# Side-chain recognition between a minibinder and a bacterial DUF3368 protein

The target, a bacterial DUF3368 domain-containing protein: MPDMISNTSCMIILDNINRLDILQKLYQTIHLTEEVAQEFGKPLANWMTVNVVEDKNYLRLLNASVDLGEASTIALAVQMPGDHVMILDDLKARKLAKQLDLKYTGLLGILLKAKQQNVIASVSDILAQFRQVNFRFSEKLEAEVLKLAGEL

The starting design, an 89-residue minibinder: SEALDRIESVVAQMELYILYQYNLPESLSAKAAELGRQAVALLRRIGLTDEEAEELAQRLVLYFFYDDDIDEADFEAIMERIRRAAAAN

Modelled complex:
């Protein structure tokens, strides 16, 4: 199982619907940077580990292209040994990760994996909960993810 | 229009495919080419010339799969051009 490094938005969105448990059940331990932990701004669960990005010059270089939380996530991924996957929501951050040959996923990929592993019963139900906290994907994107989940 | 809905579905597939690279099929270039070809075919159906359909489809593929040179404002302009073409047909 790869080491998972979460961005800020995934943490906030899942916390807003009280479903951070999805990350624990899928991955057991989630790594965060100090920068992501500060942006999240709430007490962390004991299954979350905060890591220091050591190369601050590299972090500053990345932060010229993407937001600080995402830059720190990428910088941590570069410094970590072994197999790891980032959770990134921003397309620019994903393109940068891809250029660096780093692995990533996003919130919708997490929901598909959660459905596949029976951590959630329905992707549609989670998407509905997101809408209740004023977070939504486009109608076309939601339809495509539901097709992959076998719910459309 | 139906043609516009189908184009938007292809664009959504491009976005979805890149959103969860981890655990995706290994050939992102093959998927990008497949969705690009679908986009060209659909763009021709709404009355774009072959050249413009190929150009817009290529820029959509670059935006999602390959290059940072196409930014969000460029993407929105591409989609607005597509919507205008669909409305004229």
């Amino acid at each position: 199982m790869p080491d998972m490094i979460s961005n800020t938005s995934c943490m906030i969105i899942l916390d807003n619907i009280n479903r951070l448990d999805i990350l624990q059940k899928l991955y057991q331990t989630i790594h965060l940077t100090e920068e992501v932990a500060q942006e999240f701004g709430k007490p962390l669960a004991n299954w979350m580990t905060v890591n220091v990005v050591e190369d601050k010059n590299y972090l500053r270089l990345l932060n010229a292209s993407v937001d600080l939380g995402e830059a720190s996530t990428i910088a941590l991924a570069v410094q970590m040994p072994g197999d790891h996957v980032m959770i990134l929501d921003d397309l620019k951050a994903r393109k940068l990760a891809k250029q660096l040959d780093l692995k990533y996923t996003g919130l919708l990929g997490i929901l598909l994996k959660a459905k596949q592993q029976n951590v959630i019963a329905s992707v549609s139900d989670i998407l509905a909960q997101f809408r209740q906290v004023n977070f939504r994907f486009s109608e076309k994107l939601e339809a495509e993810v539901l097709k992959l989940a076998g719910e459309l | 229009s139906e043609a516009l809905d189908r184009i938007e579905s292809v664009v959504a597939q491009m976005e979805l495919y890149i959103l969860y690279q981890y655990n995706l099929p290994e050939s992102l270039s093959a998927k990008a080419a497949e969705l690009g070809r679908q986009a060209v075919a659909l763009l021709r159906r709404i009355g774009l010339t072959d050249e413009e359909a190929e150009e817009l489809a290529q820029r959509l593929v670059l935006y999602f799969f390959y290059d940072d040179d196409i930014d969000e404002a460029d993407f929105e302009a591409i989609m607005e051009r597509i919507r205008r073409a669909a409305a004229a047909n």

The site centred on a target loop, Leu102 to Gly106, whose backbone was open to hydrogen bonding. On one side lay a hydrophobic helical surface including Leu108, Leu112, Leu141, Val145 and Leu148, bordered by Lys140 and Glu144. On the other lay a lysine-rich helix spanning Leu91 to Gln99. The binder's first helix ran across the hydrophobic surface to the loop, while its third helix met the lysine-rich helix.

All structures and effects on binding described here were computed, and none was measured in an experiment.

## Trial 1: Tyr63Gln

Tyr63, in the binder's third helix, rested against target Leu91 and hydrogen-bonded through its backbone to target Lys95. With glutamine in its place, the modelled interaction got weaker. The variant could not be placed reliably on the target. Since glutamine offers the same backbone groups, the likely loss was the ring's cover of Leu91.

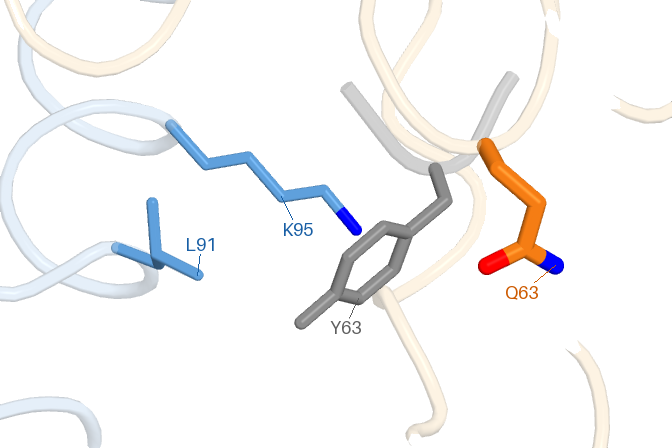
Tyr63Gln beside target Leu91 and Lys95, with the old side chain in gray, the new one in orange and target residues in blue. Dashes in these pictures mark polar contacts in a single prediction; the text counts only contacts that most of the models share.

## Trial 2: Asp68Glu

Asp68, in the binder loop after the third helix, had no lasting contact with the target. Lengthening it to glutamate was predicted to be harmless but brought no gain, so the starting design remained the running best. Glutamate found no steady partner either, which probably explains the indifference.

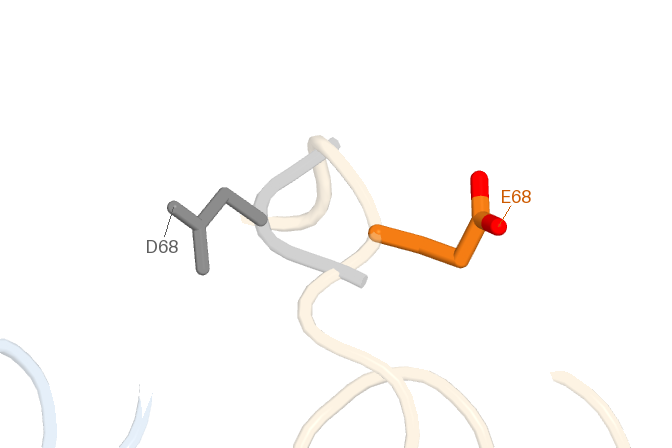
Asp68Glu, with the old binder laid onto the new pose and no target residue near enough to draw.

## Trial 3: Leu16Ser

Leu16, in the binder's first helix, nestled among target Leu141, Glu144, Val145 and Leu148. The edit to serine was predicted to be harmful, and no dependable binding arrangement emerged. A small polar side chain would presumably leave this largely nonpolar patch unfilled.

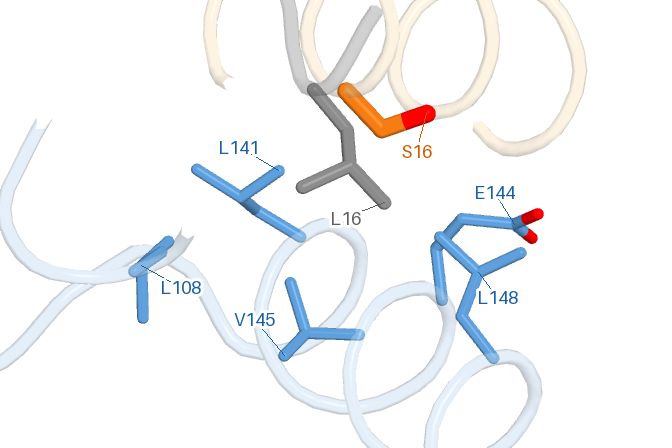
Leu16Ser with target Leu108, Leu141, Glu144, Val145 and Leu148.

## Trial 4: Asp68Gln

This edit put a neutral amide in place of binder Asp68, which had no regular partner on the target. The modelled interaction stayed about the same, and the edit was not kept. Glutamine also made no lasting contact, suggesting that charge alone mattered little here.

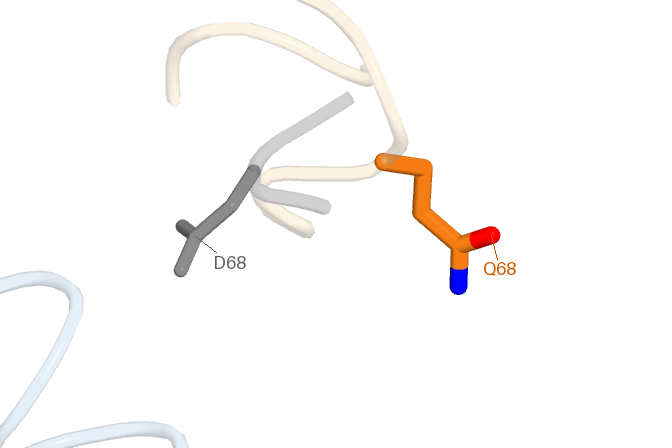
Asp68Gln, with the old binder superimposed on the new pose and no target residue within drawing range.

## Trial 5: Glu15Ile and Tyr20Asn

In the binder's first helix, Glu15 lay against target Leu141, and Tyr20 against target Gly109 and Leu112. Changing them to isoleucine and asparagine weakened the modelled interaction. The new contacts were uncertain. Asparagine may have been too short and polar to cover Leu112, but the two edits' effects could not be separated.

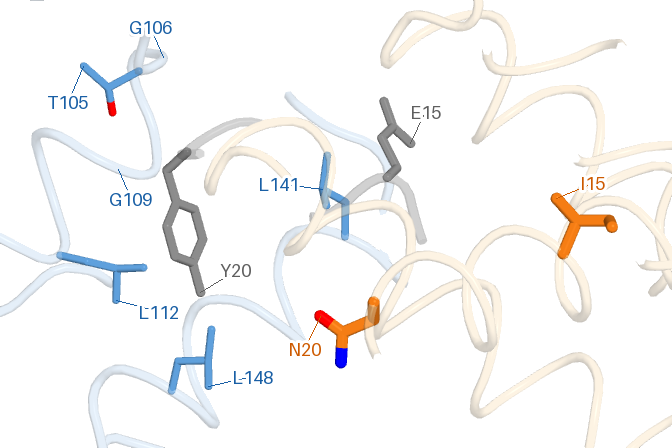
Glu15Ile and Tyr20Asn, laid onto the earlier design's pose, with target Thr105, Gly106, Gly109, Leu112, Leu141 and Leu148.

## Trial 6: Tyr63Glu

Glutamate replaced binder Tyr63, the neighbour of target Leu91 and Lys95. The modelled interaction got weaker, and the binder's position became unclear. An acid might seem suited to a lysine-rich helix, yet both glutamate and glutamine fell short, which pointed to a need for tyrosine's broad packing surface.

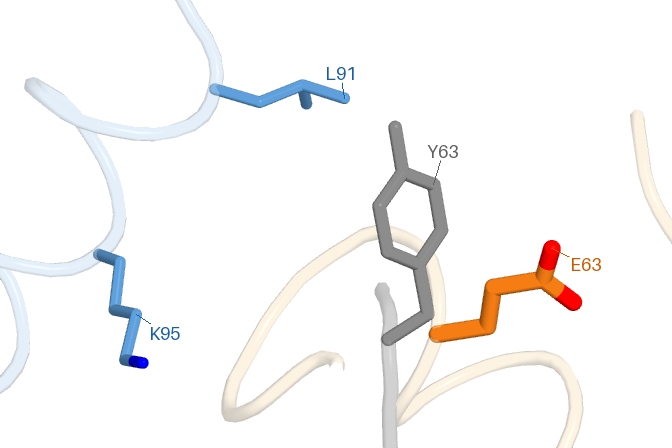
Tyr63Glu beside target Leu91 and Lys95.

## Trial 7: Ile18Ser and Asp68Pro

Binder Ile18, in the first helix, made a backbone hydrogen bond to target Tyr104, while binder Asp68 had no steady partner. With serine and proline at these positions, the modelled interaction got stronger, and this variant became the running best.

The Ser18 backbone bonded to target Arg94, and Pro68 settled against target Lys92, Lys95, Leu96 and Gln99. Binder Tyr66 now touched target Lys98, and the backbone of binder Ile70 bonded to target Lys95. Binder Leu19 reached target Leu108, although binder Leu16 lost target Leu148. Proline's rigid ring may have shaped the loop for packing as aspartate, glutamate and glutamine had not, and serine may have eased crowding. Neither edit could be credited alone.

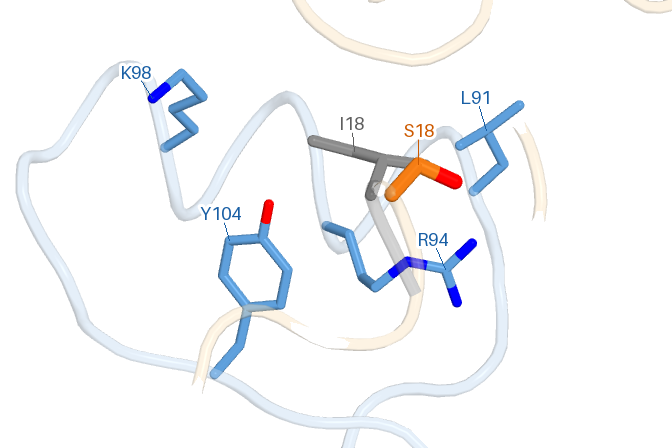
Ile18Ser with target Leu91, Arg94, Lys98 and Tyr104.

## Trial 8: Leu16Glu and Tyr20Phe

In the running best, binder Leu16 touched target Leu141, Glu144 and Val145, and binder Tyr20 touched target Gly109, Leu112 and Leu148. Their replacement by glutamate and phenylalanine was predicted to be very harmful. No trustworthy pose was found. Burying an acid beside Glu144 seemed a likelier cause than removing a hydroxyl, given the result with serine at 16, though this trial isolated neither edit.

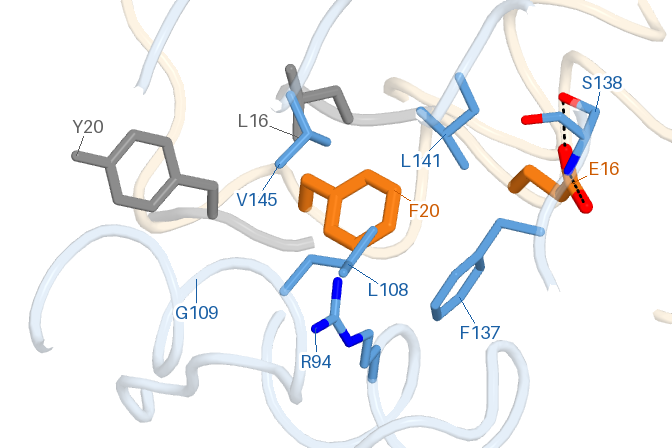
Leu16Glu and Tyr20Phe amid target residues including Leu108, Gly109, Leu141 and Val145.

## Trial 9: Ser9Asn and Pro68Trp

Binder Ser9, in the first helix, only grazed target Lys140 and Glu144, whereas binder Pro68 fitted against target Lys92, Lys95, Leu96 and Gln99. Asparagine and tryptophan made the modelled interaction far weaker and left the complex poorly defined. Tryptophan is bulky and lacks proline's backbone constraint, so it may have disrupted the loop's fit, but Asn9 could also have contributed.

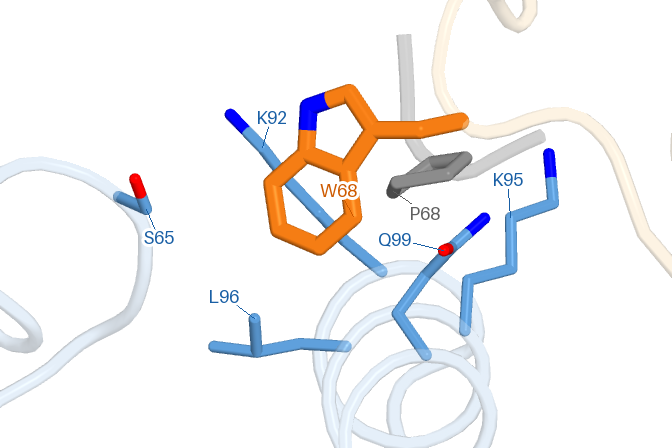
Pro68Trp with target Ser65, Lys92, Lys95, Leu96 and Gln99.

## Trial 10: Asp5Arg

Asp5, early in the binder's first helix, formed a salt bridge with target Lys140. Reversing its charge with arginine was predicted to be harmful. Arg5 only brushed the lysine, and repulsion between the two positive groups was a plausible cause.

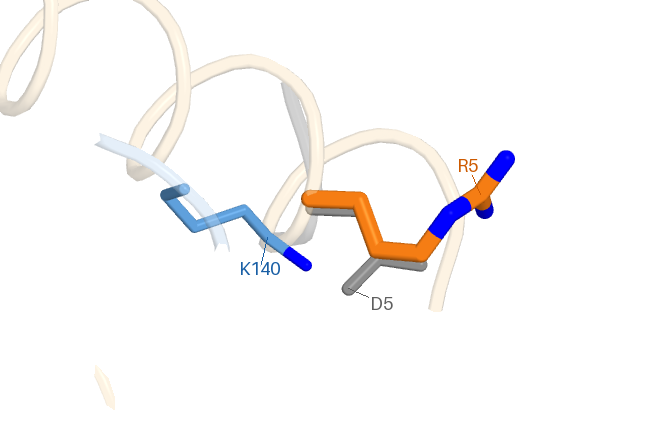
Asp5Arg beside target Lys140.

## Trial 11: Asp5Glu and Ser18Tyr

Binder Asp5 paired with target Lys140, and the backbone of binder Ser18 bonded to target Arg94. When they became glutamate and tyrosine, the modelled interaction got much weaker. Contacts could not be assigned with confidence. Because glutamate preserved the charge, suspicion fell mainly on the large ring at position 18, without proof.

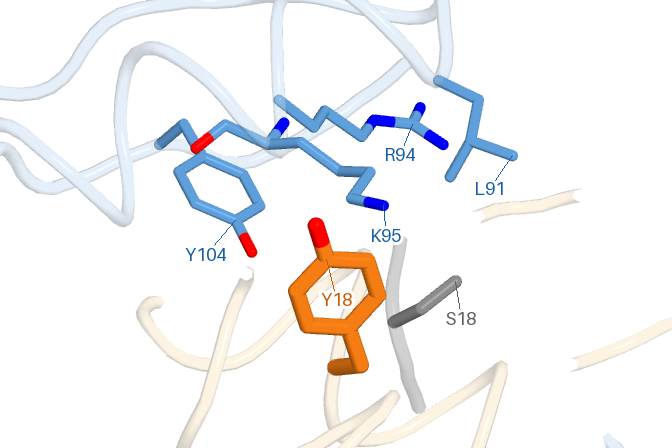
Ser18Tyr with target Leu91, Arg94, Lys95 and Tyr104.

## Trial 12: Asp5Leu

Leucine replaced binder Asp5, the salt-bridge partner of target Lys140. The edit was predicted to be harmless, but offered no advantage and was not carried forward. Leu5 made only glancing contact with the lysine. The salt bridge thus appeared dispensable, and arginine's penalty probably came from its positive charge.

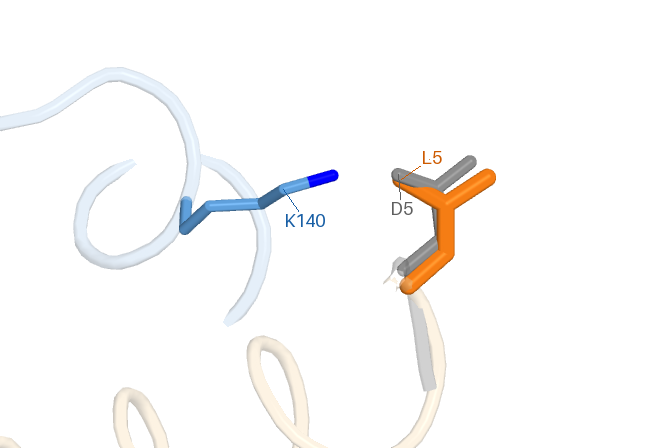
Asp5Leu beside target Lys140.

## Trial 13: Phe64Val

Phe64, in the binder's third helix, made only marginal contact with target Leu91 and Lys95. With valine there, the modelled interaction became far weaker, and no reliable pose remained. Those faint contacts did not explain so large a loss. The ring may have supported the binder's own fold, or the beta-branched valine may have suited the helix poorly.

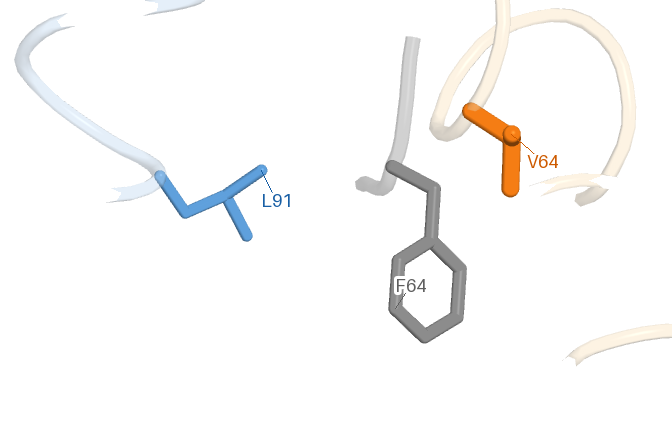
Phe64Val beside target Leu91.

## Trial 14: Gln21Ala

Gln21, in the binder's first helix, leaned on target Tyr104 and hydrogen-bonded to its backbone. Trimming it to alanine left the modelled interaction essentially unchanged, and the running best kept glutamine. Ala21 still touched Tyr104, but the hydrogen bond disappeared, as did the contact between binder Pro68 and target Lys92. The bond may have been worth little more than the bonds to water it displaced.

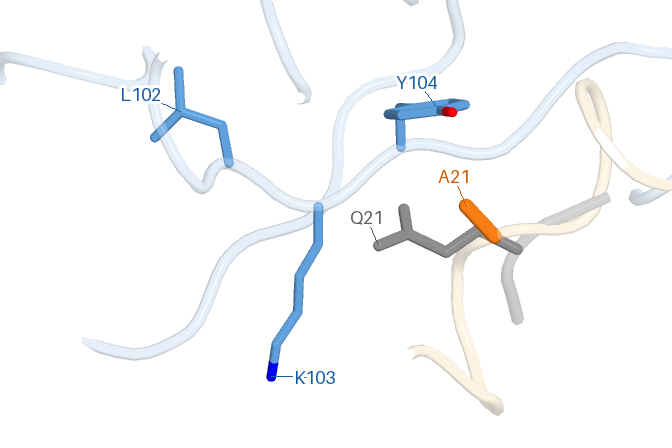
Gln21Ala with target Leu102, Lys103 and Tyr104.

## Trial 15: Leu19Gln

Leu19, in the binder's first helix, lay against target Arg94 and Leu108 and shared a backbone-to-backbone hydrogen bond with target Gly106. Glutamine made the modelled interaction far stronger, and the edit joined the running best.

Gln19 retained those contacts, packed against Gly106 and bonded through its backbone to target Thr105. Its side chain also hydrogen-bonded to the backbone of target Leu107 and Leu108. Elsewhere, binder Ser18 added a side-chain bond to target Arg94, and binder Leu16 regained target Leu148. The first turn of a helix has unpaired backbone NH groups, and glutamine probably capped them here, which leucine cannot do.

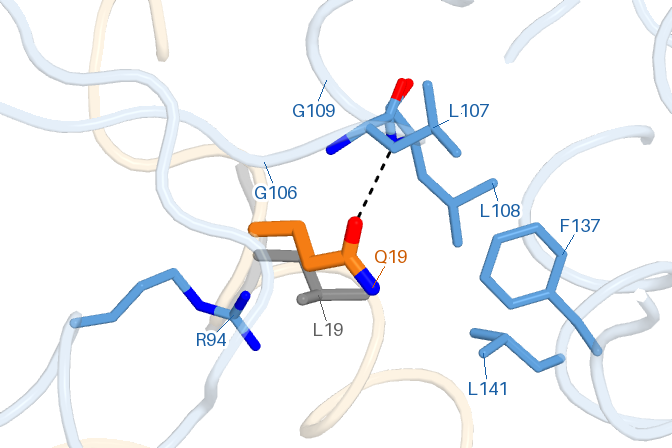
Leu19Gln amid target residues including Arg94, Gly106, Leu107 and Leu108.

## Trial 16: Ser18Leu

Binder Ser18 now held target Arg94 through both backbone and hydroxyl. The edit to leucine was predicted to be very harmful. Leu18 touched target Leu91, Arg94 and Tyr104 but made neither hydrogen bond. Binder Gln19 lost its bond to target Leu107, while binder Tyr17 and Pro68 parted from target Leu148 and Lys95, respectively. The added bulk probably shifted the binder, consistent with the results for designs carrying isoleucine or tyrosine here.

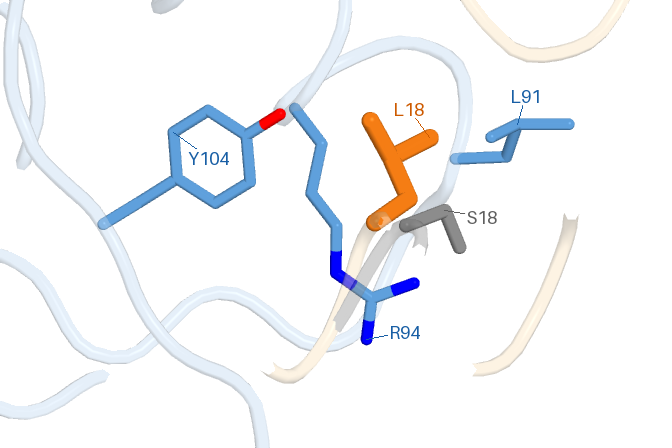
Ser18Leu with target Leu91, Arg94 and Tyr104.

## Trial 17: Tyr20Leu

Binder Tyr20 lay across target Gly109, Leu112 and Leu148. Exchanging it for leucine was predicted to be helpful, and the variant became the running best. Leu20 touched only Leu112, and binder Leu16 lost target Leu148. However, binder Gln21 gained a hydrogen bond to the backbone of target Leu102, and binder Asn23 bonded to target Thr105 and the backbone of target Gly109. A smaller, still hydrophobic side chain may have let this end of the helix sit closer.

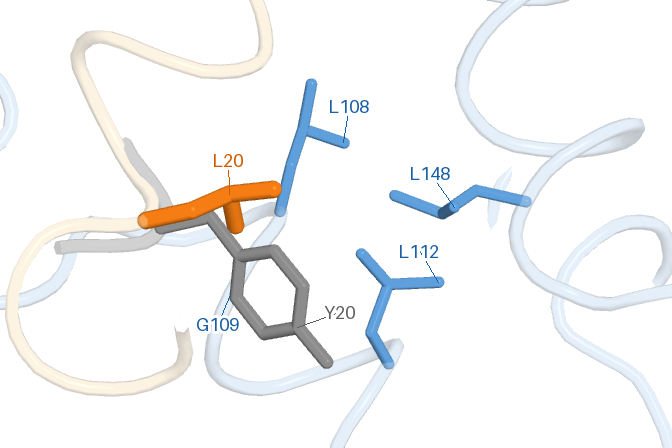
Tyr20Leu with target Leu108, Gly109, Leu112 and Leu148.

## The resulting design and the target's preferences

The best design overall carried Ile18Ser, Leu19Gln, Tyr20Leu and Asp68Pro, and its modelled interaction was far stronger than that of the start, with a confidently predicted interface.

Its sequence: SEALDRIESVVAQMELYSQLQYNLPESLSAKAAELGRQAVALLRRIGLTDEEAEELAQRLVLYFFYDPDIDEADFEAIMERIRRAAAAN

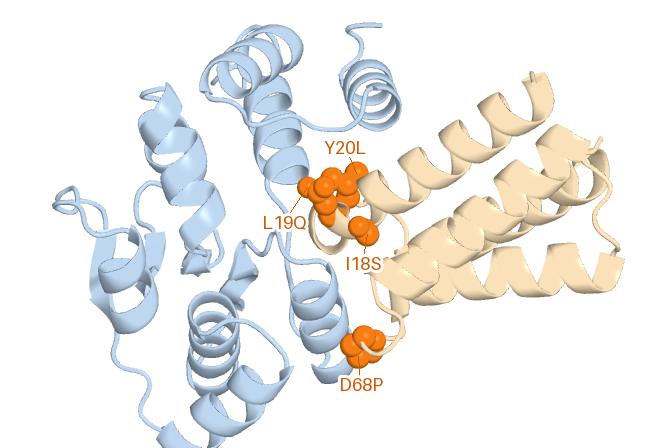
The whole final complex, with the target in pale blue, the binder in pale orange and side chains that differ from the start as orange spheres.

The predictions favored a binder that satisfied the target's backbone from Leu102 to Gly109. At the end of the binder's first helix, that meant glutamine at 19 to meet the start of a target helix, a small hydrogen-bonding serine at 18 beside target Arg94, and leucine in preference to tyrosine at 20. Binder Tyr22 also paired with the backbone of target Tyr104, but was never varied.

Around this polar centre, the predictions favored nonpolar packing by the binder: leucine at 16, an aromatic ring at 63, and phenylalanine at 64 despite its scant contact. Proline at 68 fitted the lysine-rich helix, though its benefit was seen only together with Ser18. Binder position 5 tolerated leucine, and position 21 tolerated alanine. The changes to avoid, as modelled, were bulk at 18, polar replacements at 16 or 63, valine at 64, and a positive charge at 5 facing target Lys140.